# Side-chain choices for a minibinder against a gammaproteobacterial secreted protein

The surface covered on this target, a secreted protein from Gammaproteobacteria, consisted mainly of two helical stretches bordered by strands and loops. It mixed leucine, valine and tyrosine with arginines and glutamates, and a 73-residue minibinder lay across it, chiefly through its second and third helices.

Target sequence: MNAWLQLHGFSYVAICQAPDTFAPLFGTAVKRPDFLLLLESIGLIAIDVKNRNRYKKTCYSLPYEDELRRAVAFERLFRIPVWYAYFNREDAGQSFHWISALKALEVGEIKTPHDGSAEFLSIGLEHFEHLHSGSDIARLYAHRLPGVGNLSALIAAKTPVNP

Starting binder: STPEEIFDELYREFFRLADEYRAARRRGDVAGMRRIYRRMQKVLVRAIRLADRYGLPPAPVDQMVDSFFNIRR

In silico complex, binder last:
Amino acid sequence: MNAWLQLHGFSYVAICQAPDTFAPLFGTAVKRPDFLLLLESIGLIAIDVKNRNRYKKTCYSLPYEDELRRAVAFERLFRIPVWYAYFNREDAGQSFHWISALKALEVGEIKTPHDGSAEFLSIGLEHFEHLHSGSDIARLYAHRLPGVGNLSALIAAKTPVNP
Amino acid sequence: STPEEIFDELYREFFRLADEYRAARRRGDVAGMRRIYRRMQKVLVRAIRLADRYGLPPAPVDQMVDSFFNIRR
């Protein structure tokens, strides 16, 4: 990720991951992201990098309690959107599959393993933005708001469907 | 409707669904629990996005988030 951000000329800060550089108050309740990225005309986003095999070839997995819950806690506390960037193993990291934590929460399917291991989200690749360069970054803007760009559409979606 | 009014409706709907989820759990309705939880998930995401867009108070949203993740424990 760091080399990719440099190659494509992004404005970013790598967050120190040393144990004593994250306030003890955050503990295990809040996720520490890997980078802060400044998107001109939009603001800051936080990036958490994942390097995982596909789940069932067409999905990625995301731990529910250890990752998603803690990422949502970060967003609430810092008022900064968290994006997951999955290293694309098929092209050796020339591209990444990107999804916001809120989008992952919205579209992810919760899996409860029968063996009692931790729950996770299964997230179809169709929900990810596949980014190769900085010119592709505009696609992250399209997912900042819930599918519509204005209050009228939010109000219309809230209008009751037949009781 | 104002953003505050829309948020209040989402908040009420969310906790109504939480009560339905607990009722489904008491009767062993696993399919109902999954369906209700999916609806809670949609309402929660909408409430978070609305509150972030309009700078609404964080405490009600934090309550919804905590309830959402804890209800399955």

All structures and binding effects here came from computation rather than measurement. Each variant was compared with the parent, meaning the best design up to that point, and every substitution was in the binder.

## Helix 3 and the surface beneath it

Valine 65 to glutamate left the parent as the better predicted binder of the two. Binder Val65 had rested against target Val72. Glutamate kept that contact and formed a salt bridge with target Arg76, while binder Asp52 lost its bridge to target Arg79. The new ion pair may not have repaid the cost of putting a charge beside a nonpolar residue.

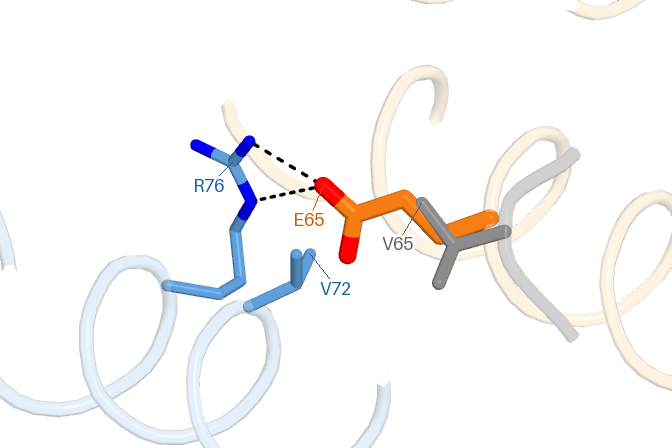
Valine 65 to glutamate near target Val72 and Arg76, with the old side chain gray, the new one orange and target residues blue. Throughout, dashed lines are the polar contacts of just the one model drawn; the text follows the consensus of the predictions, so the two can differ.

Valine 61 to leucine was predicted to be binding-neutral and was not kept. Either side chain leaned on target Arg76, so the extra carbon apparently added little.

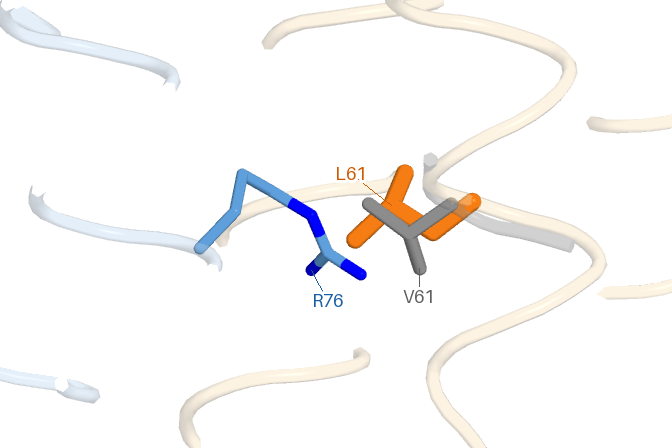
Valine 61 to leucine beside target Arg76.

With phenylalanine 69 to tryptophan, modelled binding was stronger than in the parent, and the substitution was carried forward. Phenylalanine had contacted target Tyr64 and Arg69, and the larger indole also reached Glu65 and Leu105. The binder shifted, and the broader coverage probably outweighed losses such as the hydrogen bond from binder Asn70 to target Arg69.

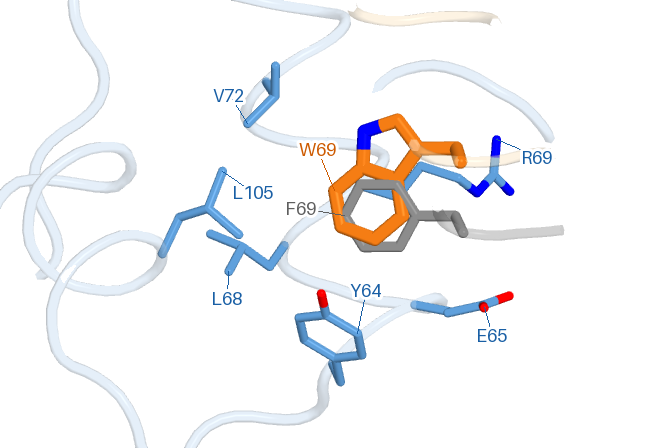
Phenylalanine 69 to tryptophan among target Tyr64, Glu65, Arg69 and Leu105.

Between the valine 65 to phenylalanine variant and its parent, the predictions favored the parent. Valine by now only grazed target Val72 and Arg76, whereas the ring lay against Val72 and Ala73. However, the binder moved and its Tyr37 lost packing against target Tyr64, suggesting that the bulk was accommodated at a cost elsewhere.

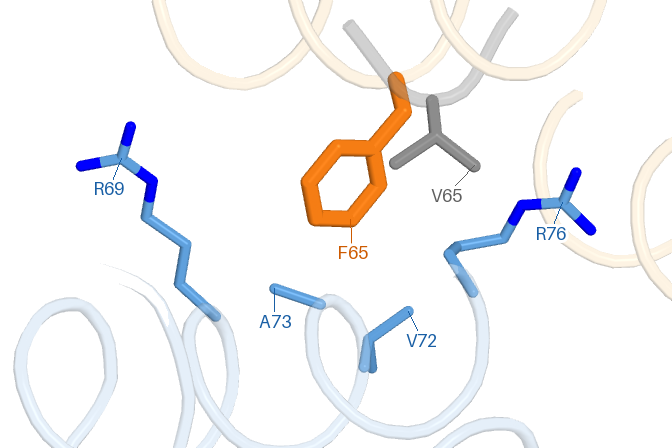
Valine 65 to phenylalanine near target Val72, Ala73 and Arg76.

Phenylalanine 7 to glutamine with tryptophan 69 to phenylalanine was a computed loss for binding. Position 7, in helix 1, had no lasting target contact in either form. The smaller ring at 69 gave up target Glu65 and Leu105 while picking up Leu68. Reduced coverage was a plausible cause, though an effect of Gln7 on the binder's fold could not be excluded.

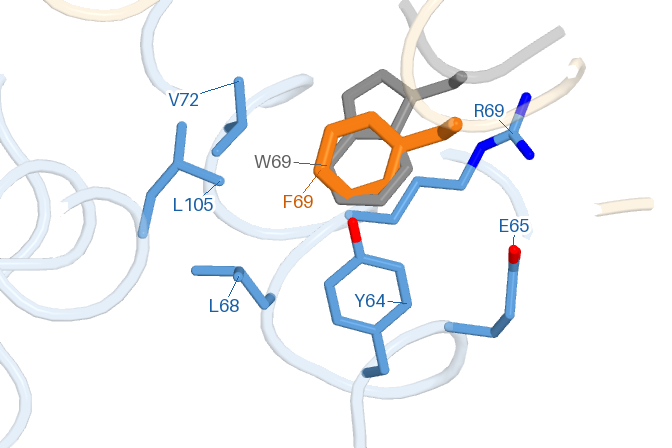
Tryptophan 69 to phenylalanine among target Tyr64, Glu65, Leu68, Arg69 and Leu105.

## Along helix 2

With arginine 53 to asparagine, predicted binding was about as strong as in the parent, which stayed. Arginine had only brushed target Leu145 and Pro146, and asparagine was similarly peripheral at Arg144.

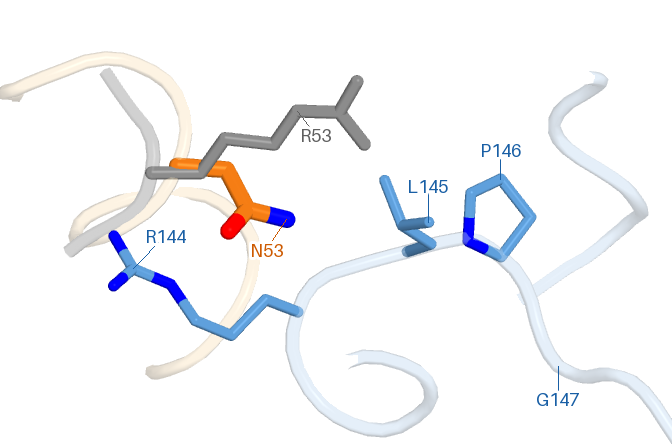
Arginine 53 to asparagine near target Arg144, Leu145 and Pro146.

Glutamine 41 to lysine with arginine 53 to histidine gave a better predicted binder than the parent, and both were kept. Binder Gln41 had hydrogen-bonded to target Tyr64. Lysine instead lay along target Leu105 and bonded to the backbone of Leu105 and Gly108, where carbonyl oxygens suit an ammonium group. Binder His53 hardly reached target Leu145, making lysine the likelier contributor, although neither was tested alone.

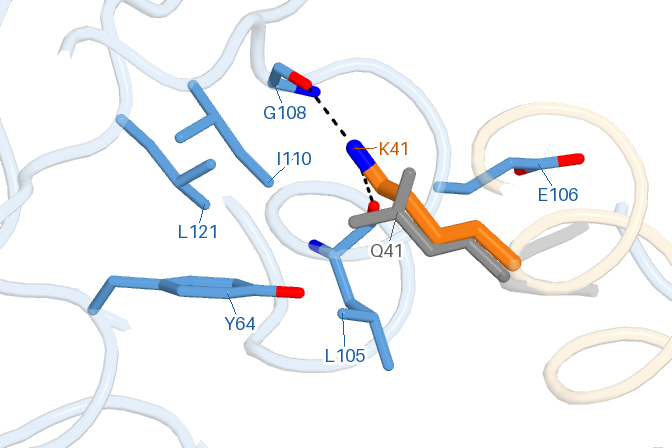
Glutamine 41 to lysine near target Tyr64, Leu105 and Gly108.

Arginine 49 to methionine with proline 58 to alanine was modelled as neutral, and neither was retained. Methionine traded a salt bridge with target Glu106 for packing against Leu102, Arg144 and Leu145. Binder Arg46 took over the bridge, perhaps compensating. Position 58, in helix 3, stayed at the fringe near target Arg79.

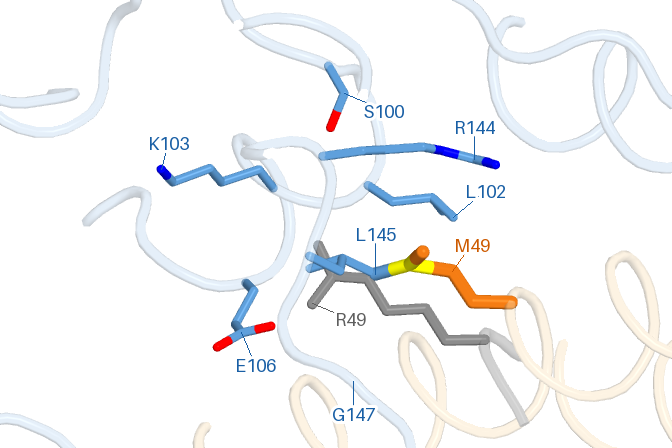
Arginine 49 to methionine among target Leu102, Glu106, Arg144 and Leu145.

## Around target Arg69 and Glu106

With tryptophan 69 to valine, computed binding was far weaker than in the parent. The indole had spanned target Tyr64, Glu65, Leu68 and Arg69, but valine reached only Arg69. The binder shifted and its Asp52 lost a salt bridge to target Arg76. Hydrophobic character without reach seemed insufficient here.

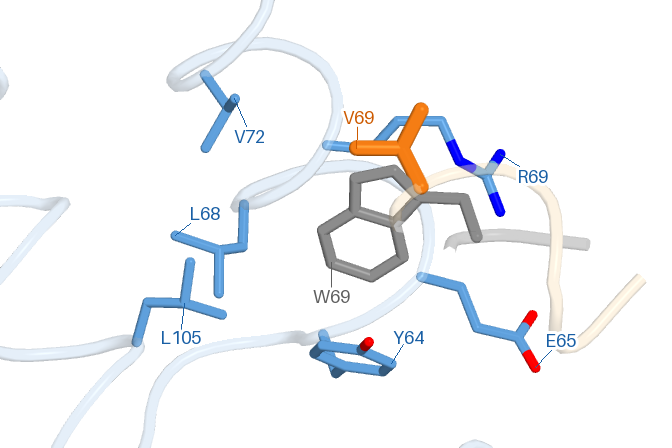
Tryptophan 69 to valine among target Tyr64, Glu65, Leu68 and Arg69.

Of the lysine 42 to histidine variant and the parent, neither was the clearly better predicted binder, so the parent stayed. This helix 2 lysine had skimmed target Glu106. Histidine settled against it and hydrogen-bonded to its backbone, but the added contacts brought no evident benefit.

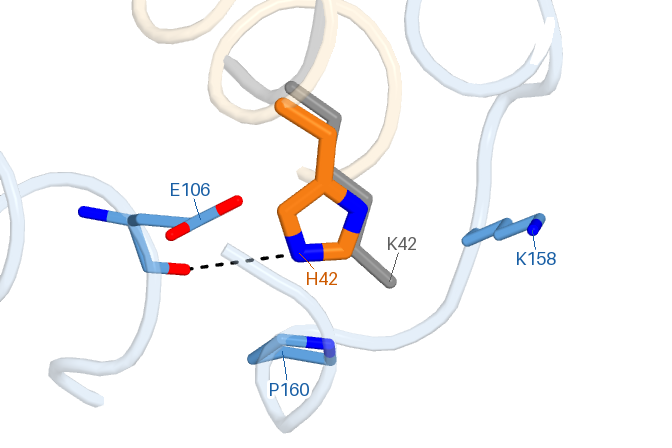
Lysine 42 to histidine near target Glu106, Lys158 and Pro160.

Lysine 42 to aspartate was also neutral in the predictions and was dropped. It put a negative charge near target Glu106, a repulsion that water may have screened.

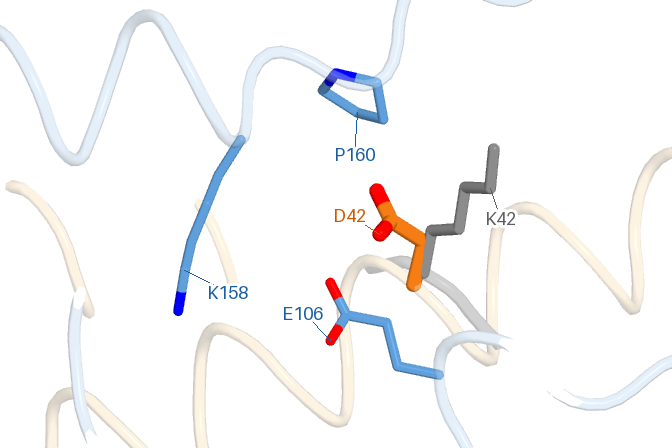
Lysine 42 to aspartate near target Glu106, Lys158 and Pro160.

With histidine 53 to glutamate and tryptophan 69 to phenylalanine, binding was expected to be far weaker than in the parent. Binder Glu53 only grazed target Val148 and Gly149. Phenylalanine lost target Glu65 and Leu68, though it gained Val72 and a backbone hydrogen bond with Arg69. This fitted a preference for tryptophan, but the glutamate's share was not isolated.

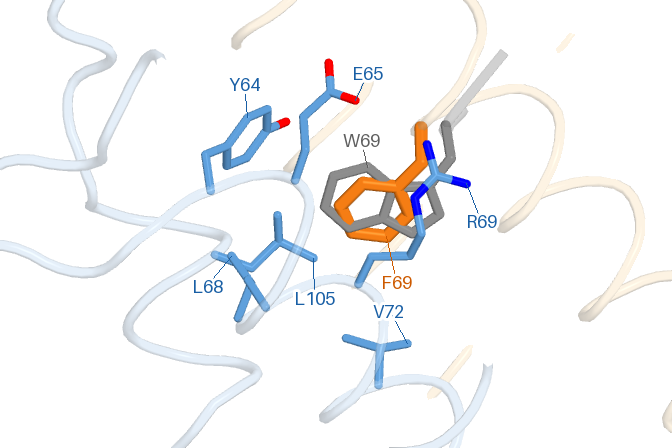
Tryptophan 69 to phenylalanine among target Glu65, Leu68, Arg69 and Val72.

Arginine 49 to asparagine with arginine 72 to tyrosine left the parent as the better modelled binder. The arginines had formed salt bridges with target Glu106 and Glu119, respectively. Asparagine instead met target Leu145 and Pro146, while tyrosine, in helix 3, lay against target Tyr64 and Ile110 and hydrogen-bonded to Glu119. These neutral side chains apparently could not make up for losing both ion pairs.

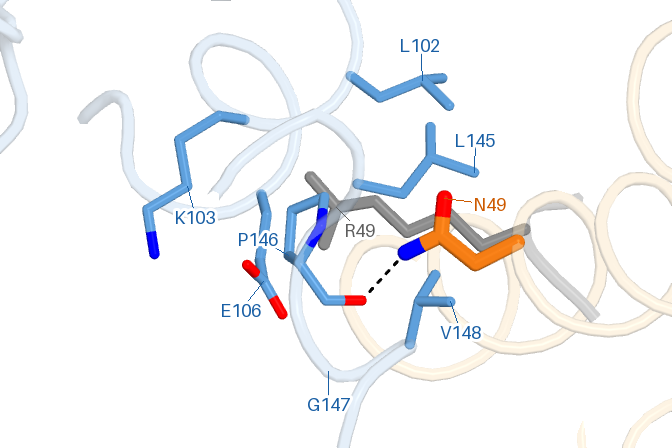
Arginine 49 to asparagine near target Glu106, Leu145 and Pro146.

Lysine 42 to alanine with tryptophan 69 to glutamine was a large predicted loss. Alanine gave up only a glancing contact with target Glu106. Glutamine touched target Arg69 and bonded to its backbone, but no longer covered Tyr64, Glu65 or Leu68. Since position 42 had tolerated other changes, the missing indole was the likelier cause.

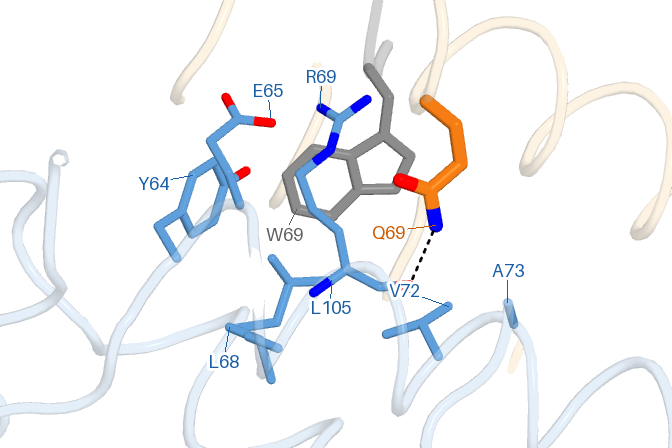
Tryptophan 69 to glutamine among target Tyr64, Glu65, Leu68 and Arg69.

## Between target Tyr64 and Leu105

With phenylalanine 68 to valine, predicted binding was stronger than in the parent, and the variant replaced it. This helix 3 ring had rested on target Leu105, whereas valine scarcely met Tyr64, so its own contacts did not explain the gain. The smaller residue may have let neighboring binder Trp69 settle, since that residue gained contact with target Val72 and a hydrogen bond to the Tyr64 backbone. Binder Arg38 also gained a salt bridge to target Glu109.

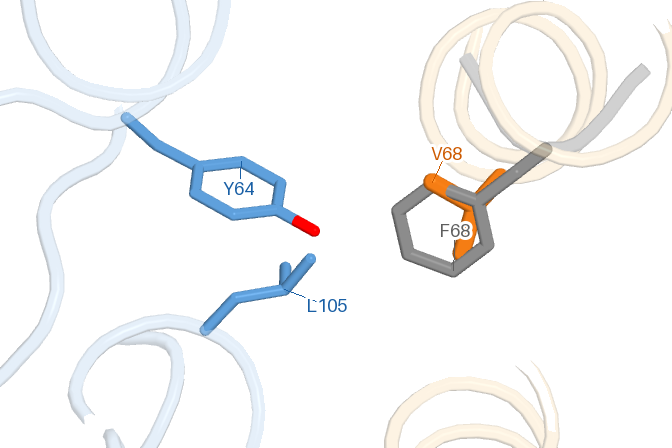
Phenylalanine 68 to valine near target Tyr64 and Leu105.

Lysine 41 to leucine with leucine 44 to phenylalanine, both in helix 2, left the parent as by far the better predicted binder. Leucine could not make lysine's hydrogen bonds to the target backbone at Leu105 and Gly108, and position 44 remained only loosely in touch with target Leu105. The binder shifted, also losing its Trp69 hydrogen bond and Arg38 salt bridge. Lost polar contacts, added bulk or both could have been responsible.

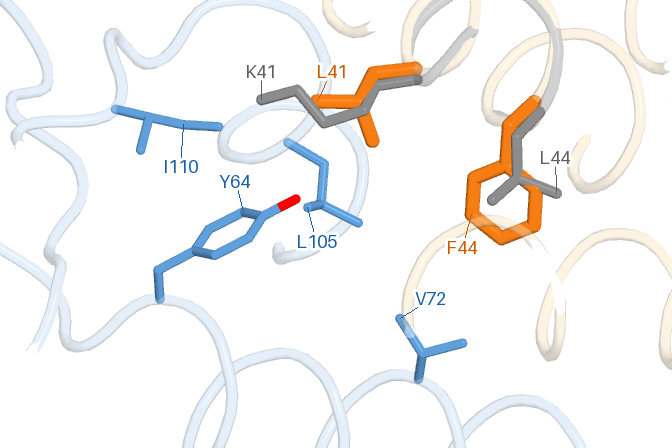
Lysine 41 to leucine and leucine 44 to phenylalanine near target Tyr64, Val72 and Leu105, with the old binder overlaid on the new pose.

## The whole interface

The best design carried glutamine 41 to lysine, arginine 53 to histidine, phenylalanine 68 to valine and phenylalanine 69 to tryptophan. It was predicted to bind far better than the start, with a confidently modelled interface.

Final binder: STPEEIFDELYREFFRLADEYRAARRRGDVAGMRRIYRRMKKVLVRAIRLADHYGLPPAPVDQMVDSVWNIRR

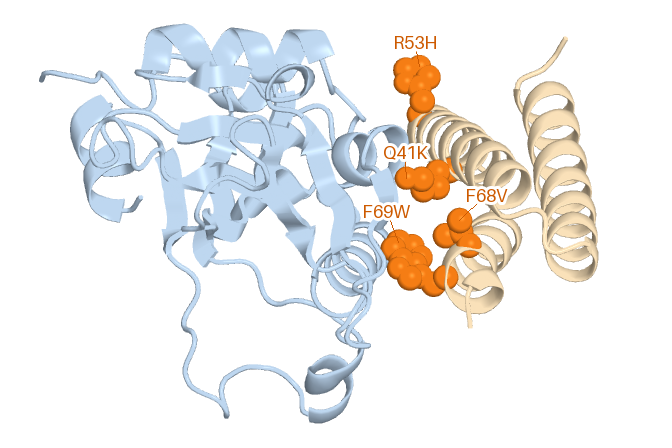
The final complex, with the target pale blue, the binder pale orange and side chains that differ from the start as orange spheres.

The predictions favored tryptophan at binder position 69, spread over target Tyr64, Leu68, Arg69, Val72 and Leu105, with compact valines nearby at binder positions 65 and 68. They also favored designs with lysine at 41, donating hydrogen bonds to the target backbone.

Binder Tyr37, Val45 and Ile48 supplied further packing, though they were never varied. Complementary charges completed the interface: binder Arg38, Arg49, Arg72 and Arg73 paired with target Glu109, Glu106, Glu119 and Glu65, and binder Asp52 and Asp62 with target Arg76.

Binder positions 42, 53 and 61 tolerated the single substitutions tried. The predictions argued against shrinking residue 69, placing a negative charge or a ring at 65, removing both arginines at 49 and 72, or combining a nonpolar residue at 41 with extra bulk at 44.